# Mutating a minibinder against NifW

The target is NifW, the nitrogenase-stabilizing/protective protein, from Gammaproteobacteria. The site is a mostly helical surface that combines hydrophobic and positively charged side chains, and the binder is an 88-residue minibinder.

Target sequence: MNQSTIQQVIANFTSIEQALEHFEIEFDSKFINEYRVPLMKRFNGNLILAKPDDWFSARRALKNAYCKIQRGRLDPHTRSACRGCTTCQRR

Starting binder: SPGEAIALIDRILTAVINRAPERFAESYGKLEELREVVAEGNLEVSEEDMGELRAMLETLQNGTEELLDAIPDVMPDKLEEMIEELQS

Predicted complex (target, then binder):
Amino acid sequence: MNQSTIQQVIANFTSIEQALEHFEIEFDSKFINEYRVPLMKRFNGNLILAKPDDWFSARRALKNAYCKIQRGRLDPHTRSACRGCTTCQRR
Amino acid sequence: SPGEAIALIDRILTAVINRAPERFAESYGKLEELREVVAEGNLEVSEEDMGELRAMLETLQNGTEELLDAIPDVMPDKLEEMIEELQS
């Protein structure tokens, strides 16, 4: 039915917070306010490469972007904090 | 097929050099690594990964500066994931 529904949904978001809420990704508002621009850029790059066509694949693109930015801010020895993000593994 | 993946990787390597070698230097190194892994192991690259490689090539060959600016940070990570997947 809605072949481009997820692409249309993403195009209508007015903020990255709206996208995170839509895809049911828990986030820290202070973190988003600080890293909004690099998060949006990484999400866009993931969309360009993966070209998701359903809710789950689009969620993975955003989750991967969020996890990557969050992991880059942690000390190297605590980077495993994103280990529970199974969607970051391409399985 | 492994041969199709290698050919696609070679096209992407060429597109990097022709379009933006400095901006994609890390990606270039990861592409060479991926090529070696596929070739030495004669490994099949998944259809999902082939699609992502085709998107890299399309963006490098035909993308606007805005699109081209959006992928240098994510390409190396995507390529590393492909390498890890093939070696697991």

On NifW, I48, L49 and A50 form a nonpolar patch beside G45, which has no side chain and so lets a partner come close. The site also includes the polar N44 and N46 and the basic K41, R42, K51, R60 and K68.

The starting binder uses two helices. From helix 3, A55 and M56 rest on target L49, while E48 forms a salt bridge with target R60. From helix 4, L67, I71 and V74 cover the nonpolar patch, D73 pairs with target K41, and D77 pairs with target R42 and K68.

All structures here are models, and the effects on binding are computed estimates that no experiment has tested. Each candidate carries binder mutations made on the best design so far, called the working design, and is compared with it.

## Candidate 1: L67→M + S88→Q

Binder L67, in helix 4, lies against target I48, while the terminal S88 has no stable target contact. Predicted affinity decreases sharply, and the mutations are dropped. The candidate cannot be placed reliably on NifW, so there are no new contacts to read. Flexible methionine may fit less well than leucine, but that is only a guess.

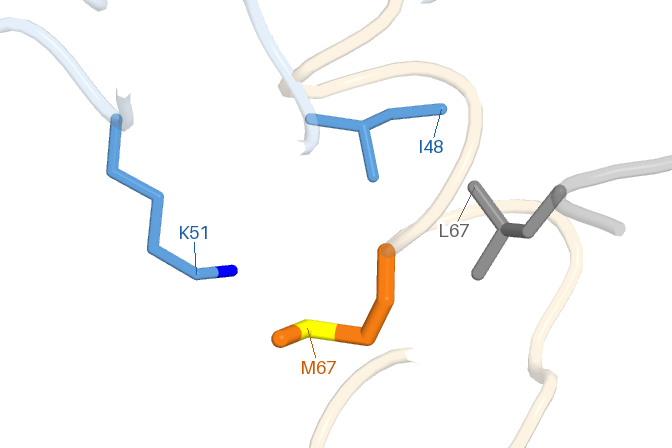
L67→M beside target I48 and K51, with the old side chain in gray, the new one in orange and target residues in blue. Dashes in these pictures mark polar contacts in a single prediction; the text goes by what most predictions agree on, which may be fewer bonds.

## Candidate 2: D49→N + V74→P

Binder D49, in helix 3, makes no lasting contact, whereas V74 in helix 4 nestles against target R42, G45 and L49. The modelled interaction gets much weaker, and no dependable binding mode emerges. Proline is the likelier cause, since it lacks the backbone NH needed for helical hydrogen bonding and could distort a central part of the interface.

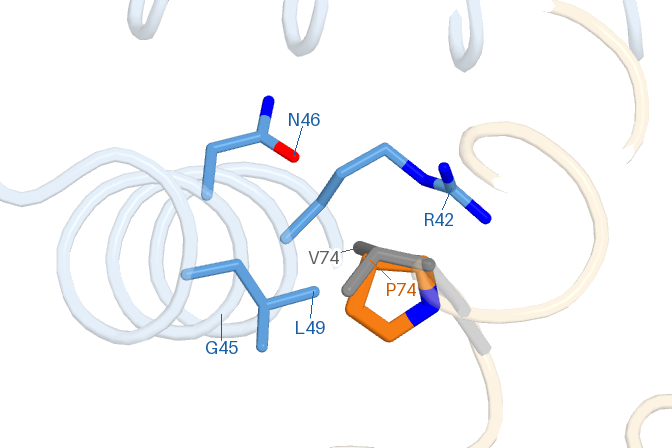
V74→P with target R42, G45, N46 and L49.

## Candidate 3: E52→P + E81→R

In helix 3, binder E52 grazes target L49 and A50. E81, in helix 4, has no regular partner on NifW. The pair is predicted to be deleterious and is not kept. P52 only brushes target L49, R81 remains unengaged, and binder E48 loses its salt bridge to target R60. Proline may disturb helix 3 enough to shift E48, one turn away.

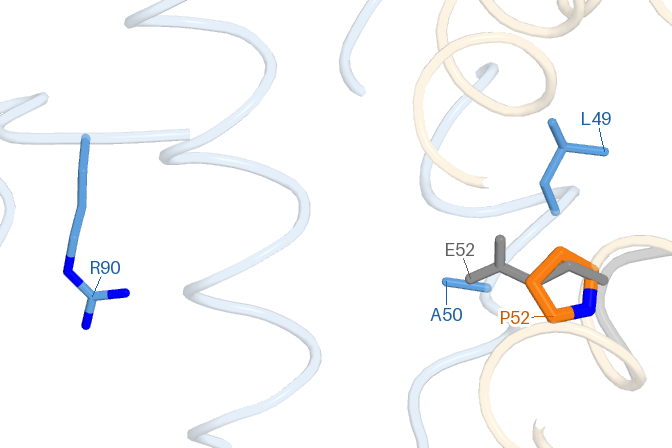
E52→P near target L49, A50 and R90.

## Candidate 4: G51→L + M56→Y

Both helix 3 residues meet target L49, G51 lightly and M56 more fully. Predicted binding is far weaker, with no trustworthy placement of the binder. Two larger side chains around the same target leucine could crowd it, although either mutation alone might be responsible.

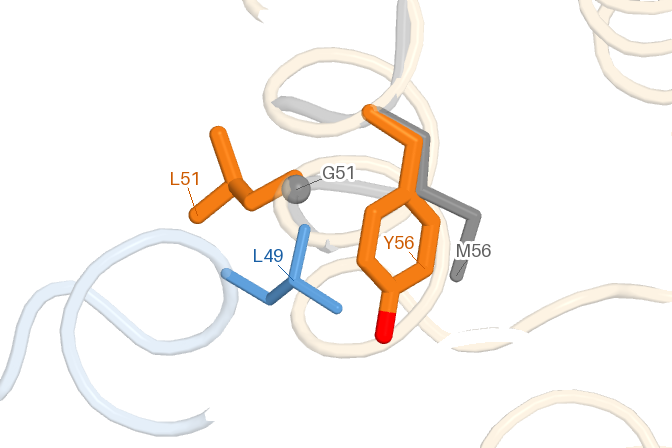
G51→L + M56→Y around target L49.

## Candidate 5: I71→N + K78→V

Binder I71 spans target I48 and L49, and K78, further along helix 4, skims target N46 and L49. There is a large decrease in predicted affinity, and the arrangement of the complex becomes uncertain. Asparagine probably makes a poor cover for two hydrophobic side chains, because its amide would give up water without finding hydrogen bond partners. Valine's low helix propensity may add to the cost.

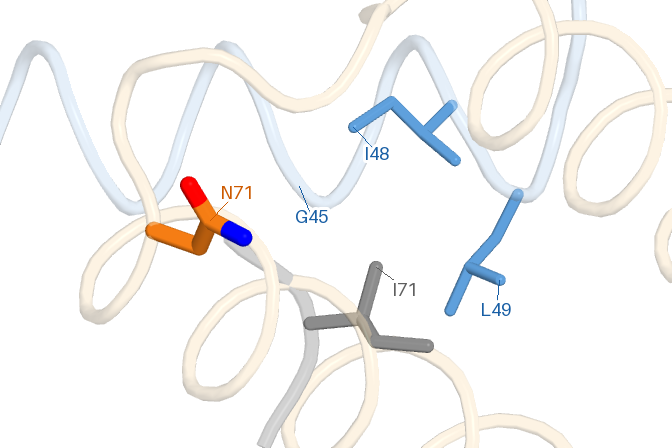
I71→N with target G45, I48 and L49.

## Candidate 6: V74→I + M75→W

These mutations enlarge neighbors in helix 4. Binder V74 contacts target R42, G45 and L49, and M75 just reaches L49. The modelled interaction becomes much weaker, so the starting binder remains the working design. No reliable complex is available to inspect, but the added bulk may keep the helix from approaching target G45.

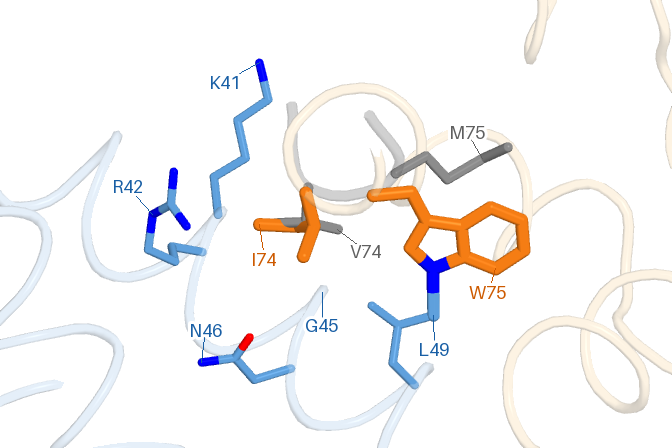
V74→I + M75→W with target K41, R42, G45, N46 and L49.

## Candidate 7: E52→Y + A70→F

Binder E52 has only glancing contact with target L49 and A50, as does A70, in helix 4, with target K41, N44, G45 and I48. Predicted affinity increases greatly, and this becomes the working design.

Y52 now lies against target L49 and A50, while F70 settles onto target K41, N44 and I48. The rings plausibly fill space left open on either side of the nonpolar patch. Even a lysine can support such packing through the hydrocarbon part of its side chain. Because the mutations arrive together, their shares of the gain are unknown.

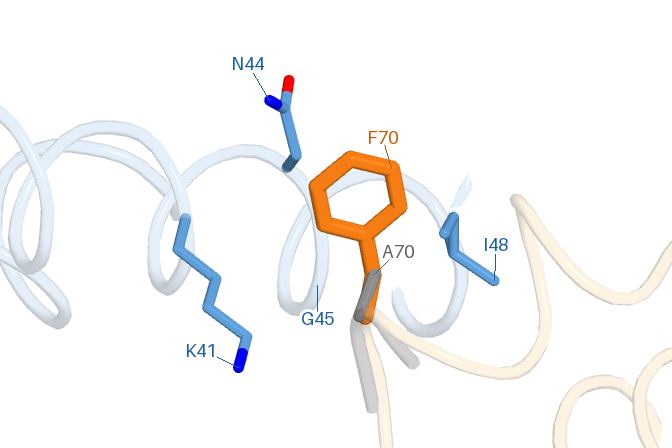
A70→F with target K41, N44, G45 and I48.

## Candidate 8: L67→Q + P72→R

Binder L67 leans on target I48, and P72 sits within helix 4 without a stable target contact. Predicted binding is stronger, so both mutations join Y52 and F70 in the working design.

Q67 keeps the contact with target I48 and R72 gains none, so the contacts do not explain the improvement. Removing a proline may regularize the helix carrying binder F70, I71 and V74, or glutamine may suit a partly exposed position.

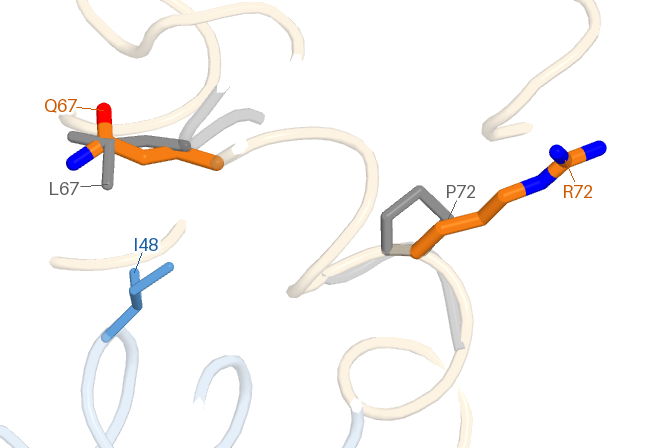
L67→Q + P72→R with target I48.

## Candidate 9: Y52→R + D77→Q

Binder Y52 covers target L49 and A50, and D77 forms salt bridges with target R42 and K68. The combination is predicted to be strongly deleterious and is discarded. The binder has no well-defined position on NifW. Removing an acid and adding a base probably works against this positively charged site, on top of the loss of the ring.

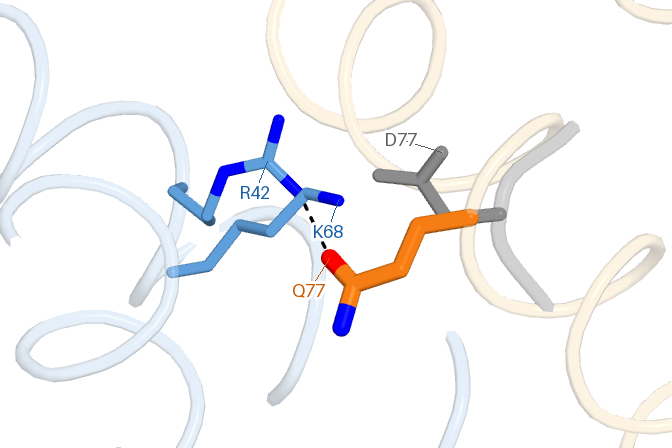
D77→Q with target R42 and K68.

## Candidate 10: D73→F + V74→I

In the working design, D73 only brushes target R42, while V74 still sits against target R42, G45 and L49. Predicted affinity decreases steeply.

F73 reaches target P38, K41 and R42, and I74 retains valine's partners. Binder D77, however, now touches target K68 without forming the salt bridge. That loss, the removal of a negative charge or crowding at position 74 could each outweigh the added packing.

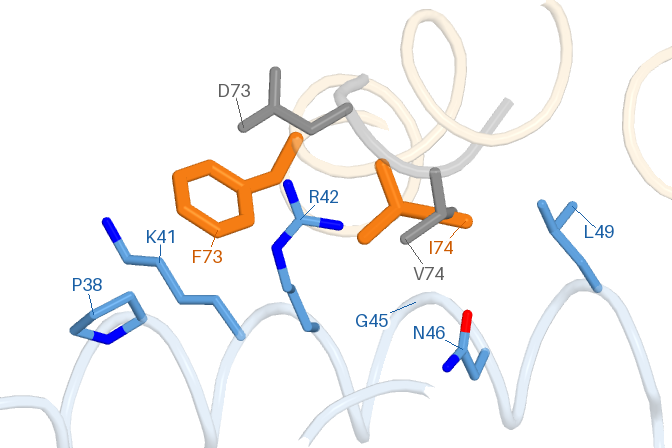
D73→F + V74→I with target P38, K41, R42, G45, N46 and L49.

## Candidate 11: Y52→L + F70→W

Binder Y52 rests on target L49 and A50, and F70 on target K41, N44 and I48. The modelled interaction gets weaker. L52 holds target L49 but loses A50, W70 keeps the same partners as phenylalanine, and binder D69 gains a salt bridge to target K41. Leucine's shorter reach may be the problem, though a poorer fit of the larger ring is also possible.

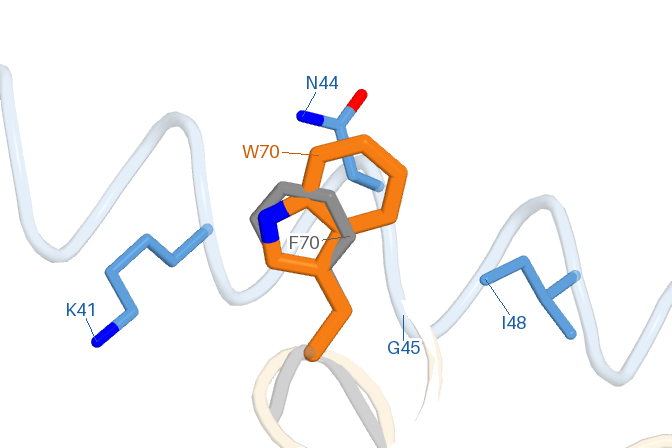
F70→W with target K41, N44, G45 and I48.

## Candidate 12: M56→Q + Q67→E

Binder M56 contacts target L49, and Q67 contacts target I48. Predicted binding is much weaker, and the model settles on no credible complex. Both mutations raise polarity beside the hydrophobic patch, where burying an amide or a carboxylate is likely to be costly.

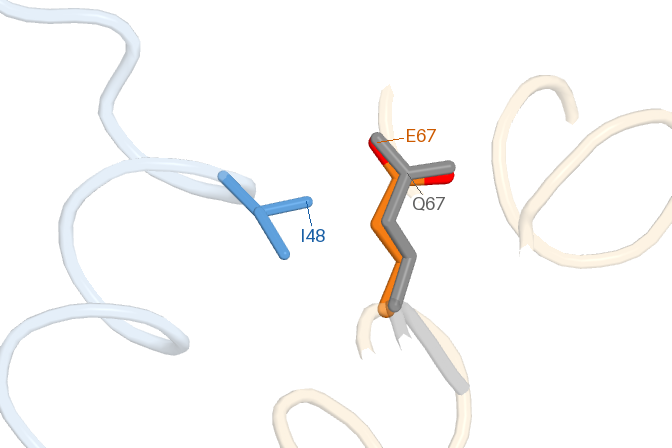
Q67→E beside target I48.

## Candidate 13: Q67→E + F70→A

Binder Q67 and F70 share target I48, and F70 also meets target K41 and N44. Predicted affinity decreases. E67 still touches target I48, but A70 retains only N44, so lost ring packing is a reasonable explanation. Since E67 is compatible with a defined complex here, M56→Q looks the more likely source of trouble in candidate 12.

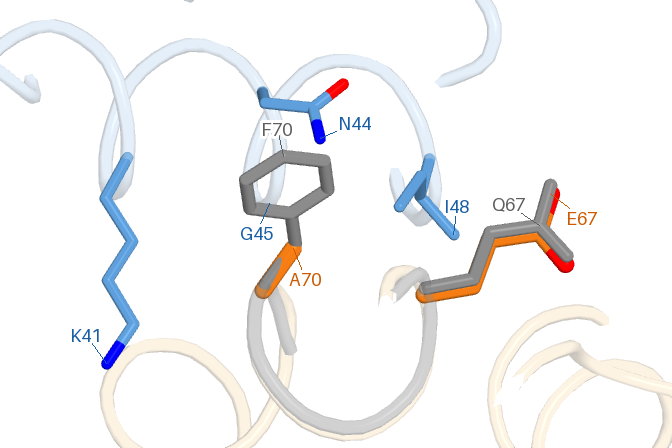
Q67→E + F70→A with target K41, N44, G45 and I48.

## Candidate 14: Q67→I + V74→I

Isoleucine replaces both binder Q67, next to target I48, and V74, next to target R42, G45 and L49. The modelled interaction gets far weaker.

Both positions keep their partners, and binder D69 adds a salt bridge to target K41, so the contacts leave the result unexplained. All three candidates containing V74→I fare much worse, which suggests little room for an extra carbon, although that mutation is never tested alone.

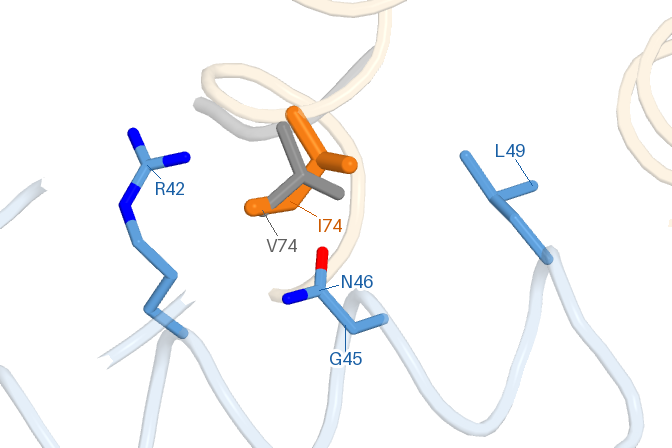
V74→I with target R42, G45, N46 and L49.

## Candidate 15: Q67→W + D73→R

Binder Q67 lies on target I48, and D73 makes marginal contact with target R42. These mutations are predicted to be highly deleterious. The binder adopts a different pose, with W67 against target Q7, L47, K51 and P52, and R73 just reaching target A11. Tryptophan may be too bulky for the original arrangement, and arginine may be repelled by target K41 and R42.

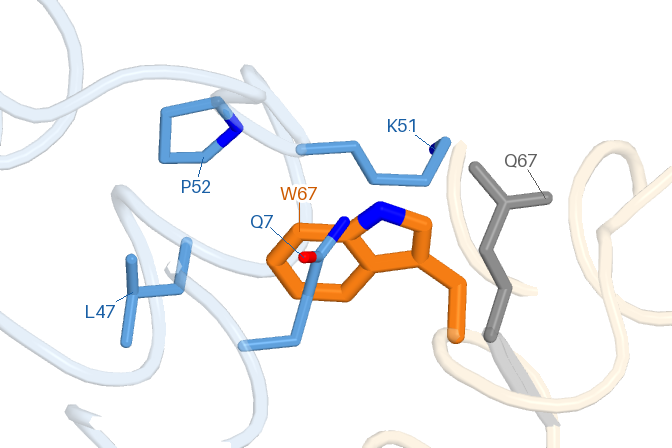
Q67→W with target Q7, L47, K51 and P52.

## Candidate 16: Y52→K + F70→A

This pair replaces the binder's Y52 ring over target L49 and A50 and its F70 ring over target K41, N44 and I48. Predicted affinity decreases by a wide margin.

K52 only skims target L49, A70 keeps just N44, and binder V74 loses its hold on target L49. A new salt bridge from binder E58 to target K51 evidently does not compensate. The drop exceeds that of candidate 13, which also has F70→A, suggesting that Y52 matters in its own right.

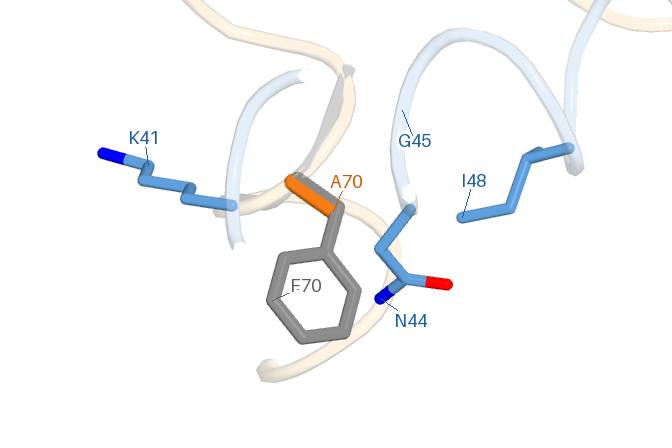
F70→A with target K41, N44, G45 and I48.

## Candidate 17: Y52→G + V74→S

Binder Y52 and V74 both contact target L49, with Y52 also covering A50, and V74 covering R42 and G45. Predicted binding is far weaker. G52 hardly reaches target L49, while S74 stays on target G45 and hydrogen bonds to N46 but gives up R42 and L49. The polar bond probably cannot repay the lost packing, and glycine may also loosen helix 3.

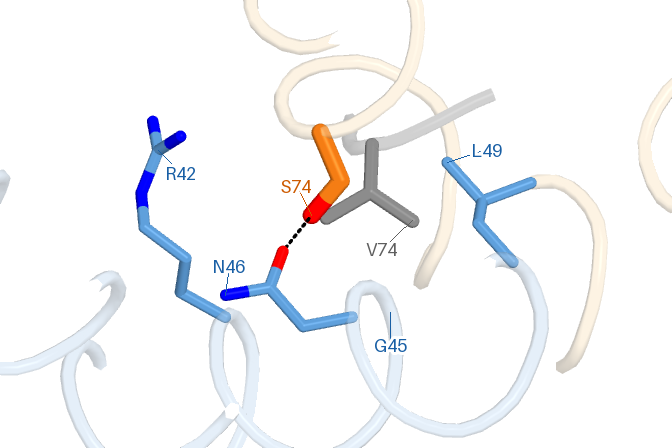
V74→S with target R42, G45, N46 and L49.

## Candidate 18: Y52→M + F70→V

Smaller hydrophobic residues replace binder Y52, on target L49 and A50, and F70, on target K41, N44 and I48. The modelled interaction gets weaker, and the working design stands.

M52 retains target L49, and V70 retains N44 and I48. Binder D73 gains a backbone hydrogen bond to target R42 and binder K78 a hydrogen bond to target N46, while binder T59 loses contact with target I48. The smaller side chains seem to preserve only part of what the rings provide.

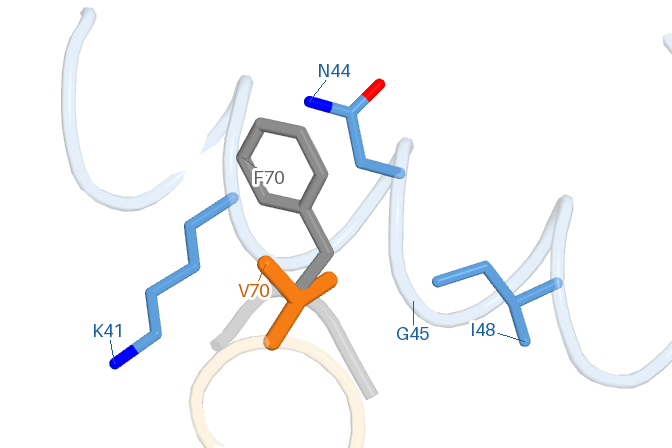
F70→V with target K41, N44, G45 and I48.

## The final design

The best design overall is candidate 8, carrying E52→Y + L67→Q + A70→F + P72→R. Its predicted binding is much stronger than that of the starting binder, and its interface is modelled with confidence.

Final sequence: SPGEAIALIDRILTAVINRAPERFAESYGKLEELREVVAEGNLEVSEEDMGYLRAMLETLQNGTEEQLDFIRDVMPDKLEEMIEELQS

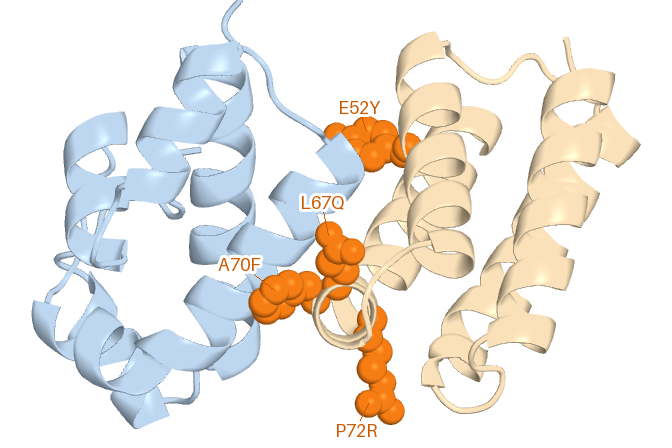
The whole final complex, with NifW in pale blue, the binder in pale orange and side chains that differ from the start as orange spheres.

## What NifW wants from a binder

The predictions favor broad nonpolar coverage of target I48 and L49, supplied by binder A55, M56, T59, I71 and V74. They also favor aromatic rings on either side: tyrosine at binder position 52 reaches target A50, and phenylalanine at 70 spans target K41, N44 and I48. Position 74, facing target G45, appears to need a compact hydrophobic residue, since every candidate with proline, isoleucine or serine in place of valine does much worse.

Around that core, the favored design keeps an acid at binder position 77 for target R42 and K68, and combines glutamine at 67 with removal of the proline at 72. The models argue against prolines in the contacting helices, polar residues at 56 or 71, extra bulk in the core, and replacing acids near the target's basic residues. A new salt bridge or hydrogen bond does not rescue the candidates that lose packing. Because the mutations are all tested in pairs, these preferences for individual positions remain inferences.